# Nanobody substitutions against a GyrI-like small molecule binding domain

The target is a GyrI-like small molecule binding domain-containing protein. Its site combines helical residues, including Asp9, Glu10, Leu12, Asp13 and Leu16, with strand residues Asp64, His66, Tyr99 and Lys102. An acidic loop from Glu59 to Gly63 and the C-terminal Tyr104 and Phe105 complete the surface.

All structures and binding outcomes here are computed predictions, not measurements.

Target sequence: MILYHVTTDESLDNILKEGLKPLIGQRSEKIEEHPAVYLFPTIDDLTDALYGWLGNEFEDYEGDLHTLKVDIPDNFKVEKTCEYEVCSYKPIPPEYIAYLRKEYF

Starting nanobody: QVQLQESGGGLVQAGGSLRLSCAVSGITVSNYNMYWYRQAPGKQRELVAIILKSDTTIYADSAKGRFTISRDNTKNTVYLQMDNLKPEDTAVYYCNADRRRRDYWGQGTQVTVSS

Predicted complex (target, then binder):
Amino acid sequence: MILYHVTTDESLDNILKEGLKPLIGQRSEKIEEHPAVYLFPTIDDLTDALYGWLGNEFEDYEGDLHTLKVDIPDNFKVEKTCEYEVCSYKPIPPEYIAYLRKEYF
Amino acid sequence: QVQLQESGGGLVQAGGSLRLSCAVSGITVSNYNMYWYRQAPGKQRELVAIILKSDTTIYADSAKGRFTISRDNTKNTVYLQMDNLKPEDTAVYYCNADRRRRDYWGQGTQVTVSS
């Protein structure tokens, strides 16, 4: 199963060496929210996000964005969060992760 | 004007080494992520190596263990040391500087690896 992740200059090396780890955002201080790794099912889903809500999140970011290909076994559990996004509550090891391209957004 | 000028390409036998240089003017290389790409005839351009503004280096799988990207800020120059070259490394190699929407490319330098 091939999925996609977008990251920054600052996170790129660590993700390629150590993998993707579930994280909680600022508002995850609420008890019911769980750490997750968020992924896109297709490049089109990722591209749509970059021209919309995800691109707005990086509006003031001055580094590059990088897309990683995440090739996980079919039995690796992911959960659909919406039509364009899935998540993993478990770390994704670096052997499943490869550099795909930089983004022009 | 910004210019990126690659040099150091040429013909080399398999197992040999080359050092590519990218001399940069008009921008300061330490303020940019610097990339090496390559493109063989009939193939898509592919990443070879990255040196980020932080000096962190990242390599494509085809380059790991054989190629080394580096930067000399006093000469405003980026290098790609290529060791143990293989015929499949034959391509035009491009230097690229990028900082969000400010994307500069060199003209490329040919590397040909004979068996």

Numbering is sequential along each chain and follows no antibody scheme. Each mutant is built on and compared with the current lead, initially the starting nanobody.

## Y35F

Tyr35 in CDR1 hydrogen-bonds to target Asp64 and rests against His66 and Lys102. With phenylalanine here, the mutant ranks far worse. No reliable binding pose emerges. Only the hydroxyl is removed, which suggests that its bond to Asp64 anchors the interface.

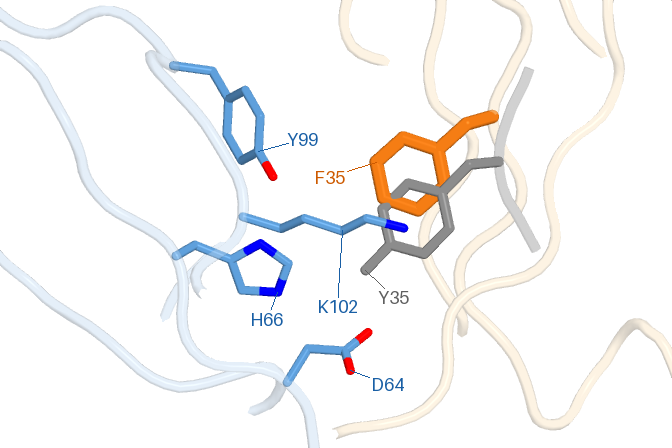
Y35F beside target Asp64, His66, Tyr99 and Lys102, with the old side chain gray, the new one orange and target residues blue. Only one of the repeated predictions is pictured each time, with dashes for its possible hydrogen bonds; the description keeps to bonds found in a majority of the models.

## T28A

Thr28 in CDR1 has no lasting contact with the target. Predicted binding is essentially unchanged by alanine, and the substitution is not kept. Ala28 also stays clear of the interface.

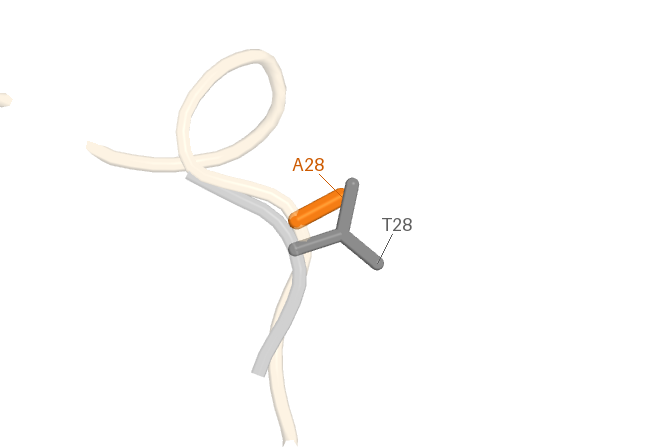
T28A, with no target residue near enough to draw.

## Y35T and L52R

This mutant replaces both Tyr35, the partner of target Asp64, and CDR2's Leu52, which lies against target Asp9. It scores far below the current lead. The complex has no dependable pose. Threonine is probably too short to reach Asp64, and arginine's own effect cannot be separated out.

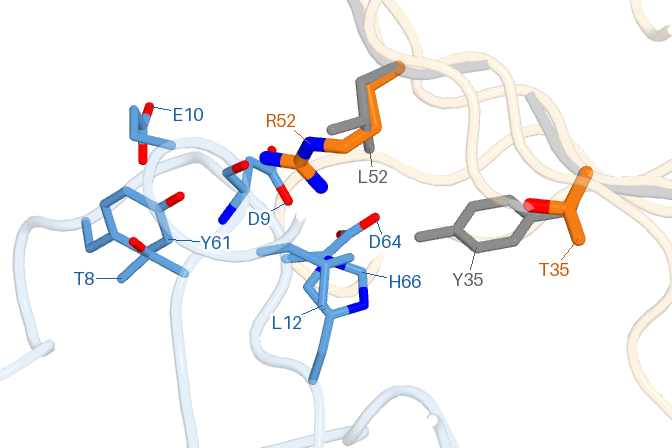
Y35T and L52R laid onto the earlier pose, near target Asp9, Glu10, Leu12, Asp64 and His66.

## K53R

Lys53 in CDR2 only grazes target Asp9, Glu62 and Gly63. The arginine mutant ranks better and becomes the current lead. Arg53 makes no persistent contact, so contacts do not explain the gain, although a positive charge suits these acidic surroundings.

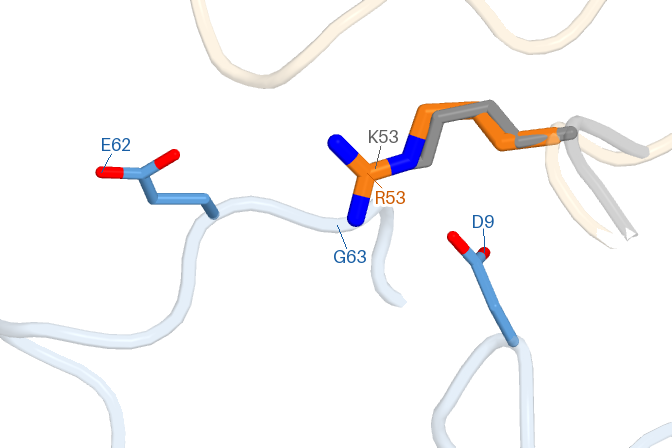
K53R near target Asp9, Glu62 and Gly63.

## R100M

Arg100 in CDR3 hydrogen-bonds to the target backbone at Phe58, Glu59 and Tyr61 and leans on Glu59 and Phe105, while its own backbone bonds to Asp64. Methionine reduces predicted binding. Met100 merely rests on target Glu62. It lacks arginine's side-chain hydrogen-bond donors, which likely hold the target loop by its carbonyls.

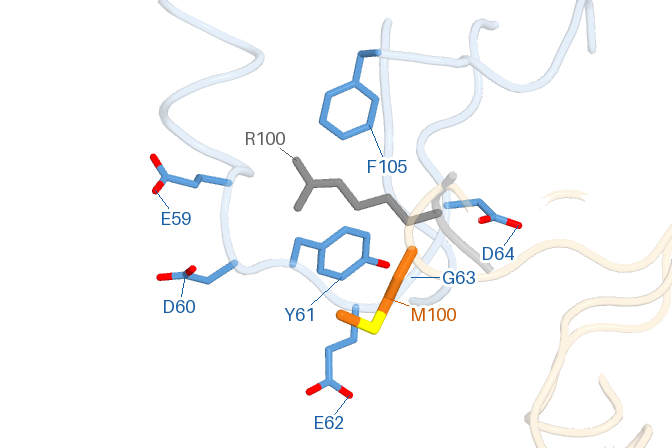
R100M beside target Glu59 to Asp64 and Phe105.

## D103N

Asp103 in CDR3 forms a salt bridge with target Lys102, and both hydrogen-bonds to and packs against Tyr104. Asparagine is computed to be unfavorable. It preserves the Tyr104 contacts but loses the salt bridge, so the negative charge appears to matter.

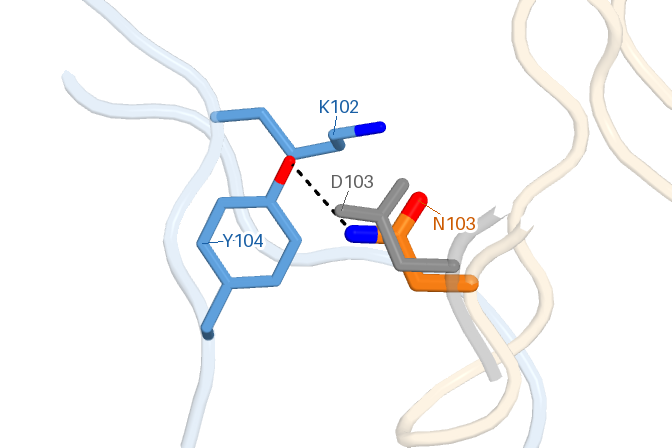
D103N with target Lys102 and Tyr104.

## L52D

Here Leu52, which lies against target Asp9, alone becomes aspartate. The substitution is predicted to be very harmful. The nanobody finds no convincing pose, plausibly because a nonpolar contact gives way to a carboxylate that repels Asp9.

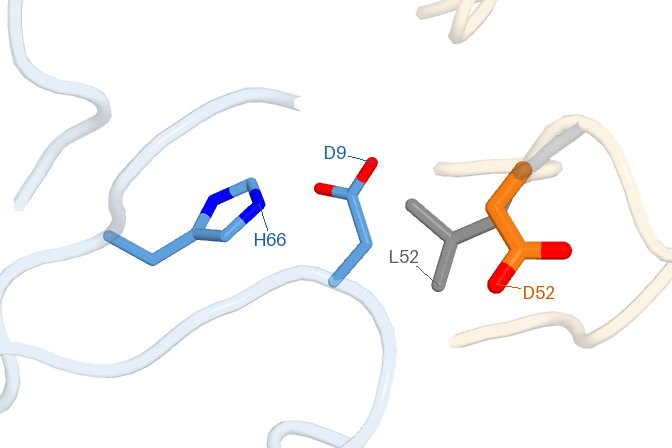
L52D laid onto the earlier pose, near target Asp9 and His66.

## S54V

Ser54 in CDR2 makes no regular target contact. Valine improves predicted binding and is carried forward. Val54 sits against target Asp9, and nearby Arg53 gains a salt bridge to Glu10, Leu52 reaches Leu12, and Ile58 reaches Leu16. Tyr35 loses contact with target His66, and Arg99 loses its bridge to Glu62. The added nonpolar bulk may seat CDR2 more snugly on the helix.

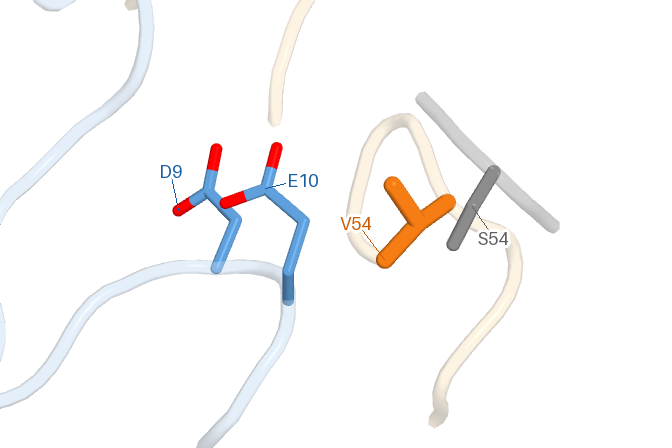
S54V beside target Asp9 and Glu10.

## R53K

Arg53, now salt-bridged to target Asp9 and Glu10, is changed back to lysine. The mutant ranks far worse. Lys53 just brushes Asp9, and the nanobody's Arg99 trades its other contacts with target Glu62 for a salt bridge. Charge alone seems insufficient: arginine's longer reach and broad guanidinium probably let it span both acids.

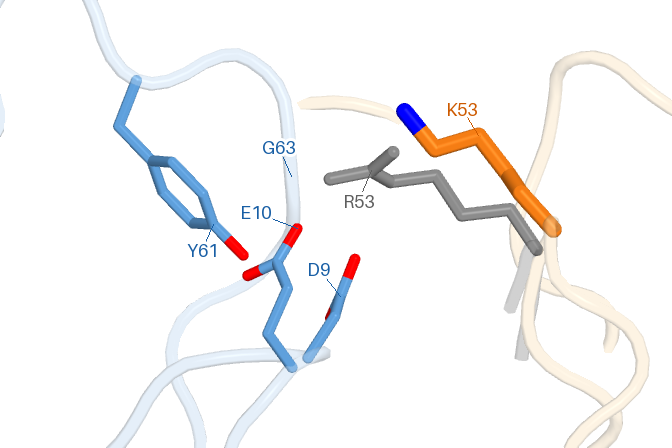
R53K near target Asp9, Glu10, Tyr61 and Gly63.

## Y35D

Tyr35, bonded to target Asp64 and resting on Lys102, becomes aspartate. Predicted binding is sharply reduced. No pose is well supported. Aspartate may repel Asp64, and like phenylalanine and threonine it cannot offer a hydroxyl at the end of a ring.

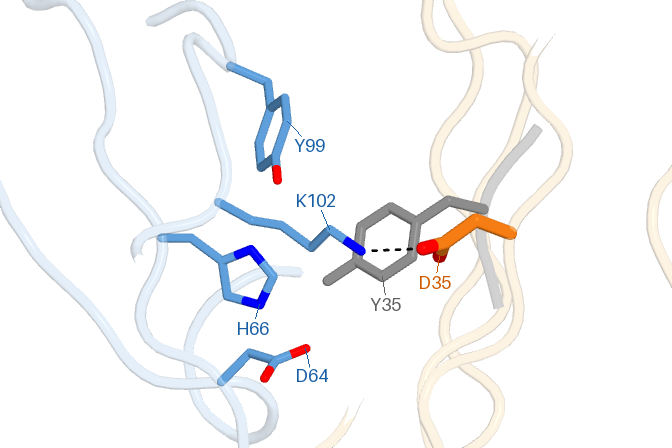
Y35D among target Asp64, His66, Tyr99 and Lys102.

## T56K

Thr56 in CDR2 packs against target Asp13. The lysine mutant scores below the current lead. Lys56 still touches Asp13 but forms no salt bridge with it. Among shifts elsewhere, the nanobody's Arg99 replaces Arg102 in bridging to target Glu62. A long, flexible side chain may fit this spot poorly despite its complementary charge.

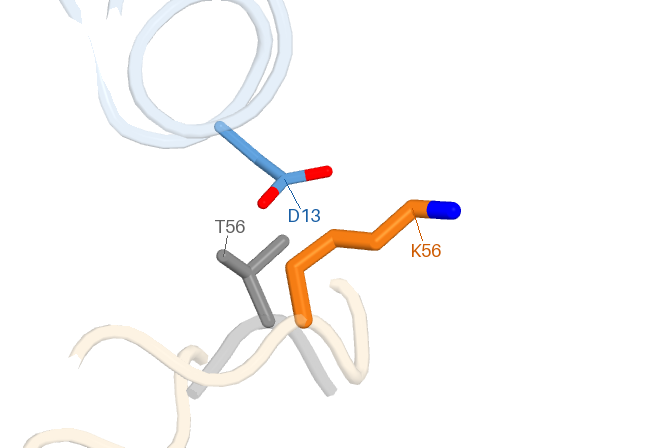
T56K beside target Asp13.

## D98G

Asp98 in CDR3 salt-bridges to target Lys102 and packs against it and the like-charged Asp64. Glycine is predicted to be harmful. Gly98 hardly reaches either residue, and Leu52 slips off target Leu12, although Tyr35 regains His66 and Arg100 adds a backbone bond to Gly63. The lost bridge and packing, perhaps with a looser loop, seem to outweigh any relief from repulsion.

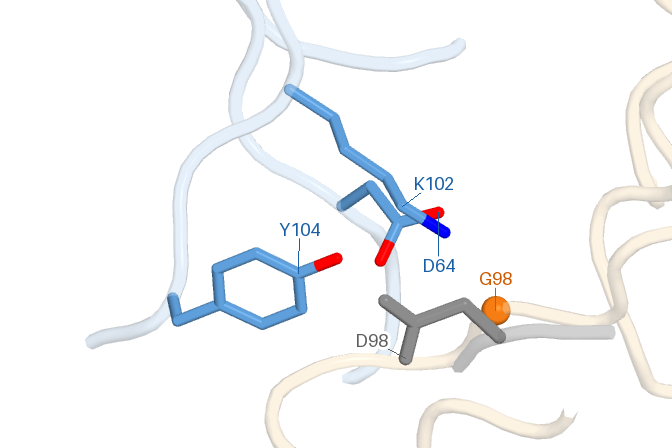
D98G near target Asp64, Lys102 and Tyr104.

## I58V

Ile58 in CDR2 meets a hydrophobic patch of target Leu12, Leu16 and Tyr99. Valine is computed to be favorable and joins the current lead. It touches the same residues, so the contacts offer no explanation, though the smaller side chain may fit more comfortably.

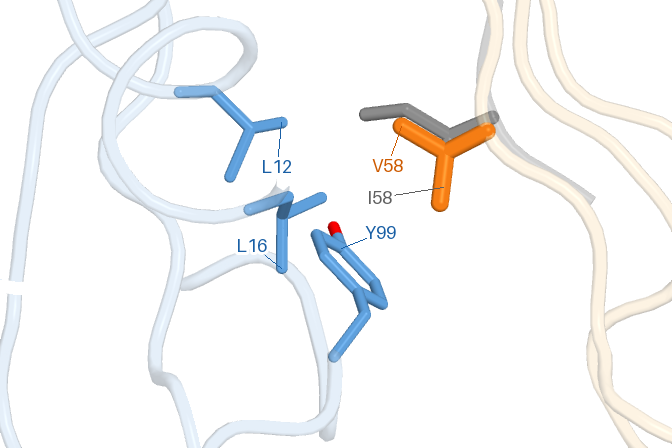
I58V against target Leu12, Leu16 and Tyr99.

## T56V and N96Q

Thr56 rests on target Asp13, and Asn96 in CDR3 hydrogen-bonds to target Lys102. Replacing both gives a mutant that scores far below the current lead. Val56 stays on Asp13, while Gln96 bonds to Lys102 and also Tyr104. However, the nanobody's Asp103 loses its salt bridge and hydrogen bond to those same residues, and Val54 leaves target Asp9. The longer glutamine may displace Asp103, but neither substitution is tested alone.

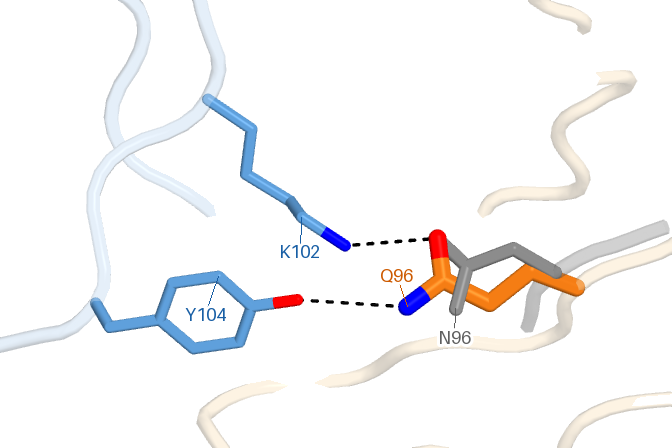
N96Q with target Lys102 and Tyr104.

## M34I and T57I

Neither Met34 in CDR1 nor Thr57 in CDR2 keeps up any contact with the target. The double mutant ranks better, and both substitutions are kept. The isoleucines also stay off the target, but Tyr35 recovers its contact with target His66. An indirect effect on the nanobody's shape is possible, and neither substitution can be credited individually.

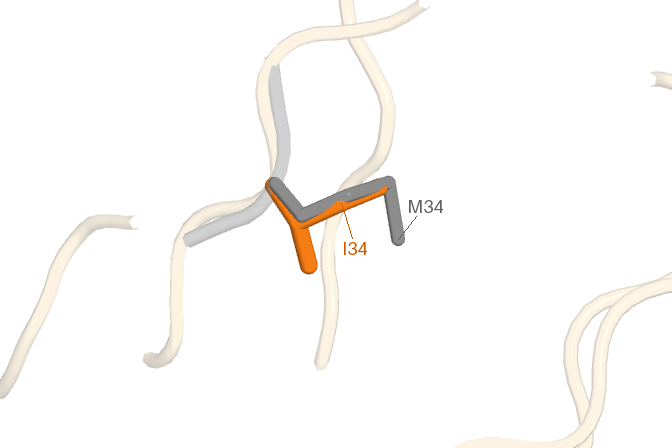
M34I, with no target residue close enough to show.

## T56H

Thr56, still against target Asp13, becomes histidine. The substitution is computed to be strongly unfavorable. His56 keeps that contact and Arg99 gains packing on target Glu62, but Val58 loses target Tyr99. As with lysine, extra bulk may disturb how CDR2 sits.

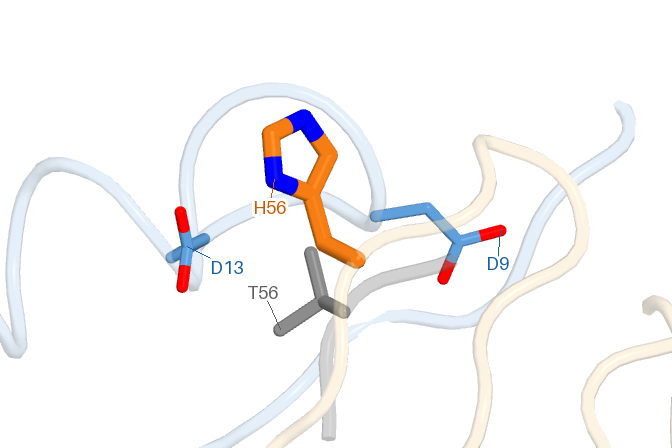
T56H near target Asp9 and Asp13.

## The resulting nanobody

The best design carries M34I, K53R, S54V, T57I and I58V. It ranks far better than the start, and its interface is predicted with confidence.

Final sequence: QVQLQESGGGLVQAGGSLRLSCAVSGITVSNYNIYWYRQAPGKQRELVAIILRVDTIVYADSAKGRFTISRDNTKNTVYLQMDNLKPEDTAVYYCNADRRRRDYWGQGTQVTVSS

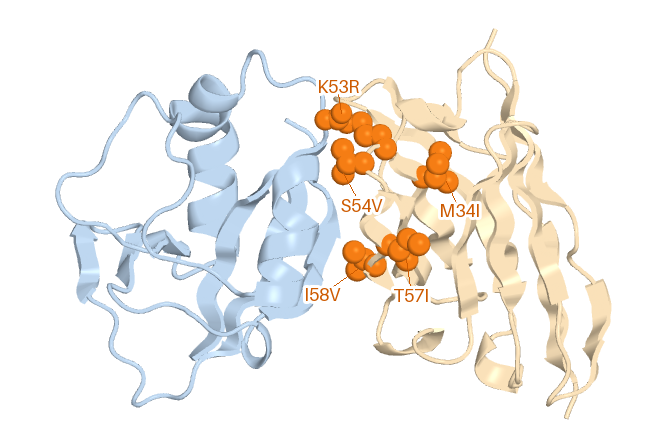
The whole final complex, with the target pale blue, the nanobody pale orange and side chains that differ from the start as orange spheres.

## What this target wants from a binder

The predictions favor tyrosine at binder position 35, with its hydroxyl on target Asp64. In CDR3 they favor Arg100 against the backbone of the target's acidic loop, and negative charges at 98 and 103 paired with target Lys102. The nanobody's Asn33 and Asn96 supply further hydrogen bonds, though neither is varied alone.

Along the target helix, the preferred CDR2 has arginine at 53 for Asp9 and Glu10, nonpolar Leu52 and Val54 against Asp9, compact threonine at 56, and valine at 58 on the patch formed by Leu16 and Tyr99. Isoleucines at 34 and 57 are favored as a pair, without touching the target.

The predictions argue against replacing Tyr35, removing the charges at 98, 100 or 103, placing an acid at 52, using lysine at 53, enlarging residue 56, or combining Val56 with Gln96.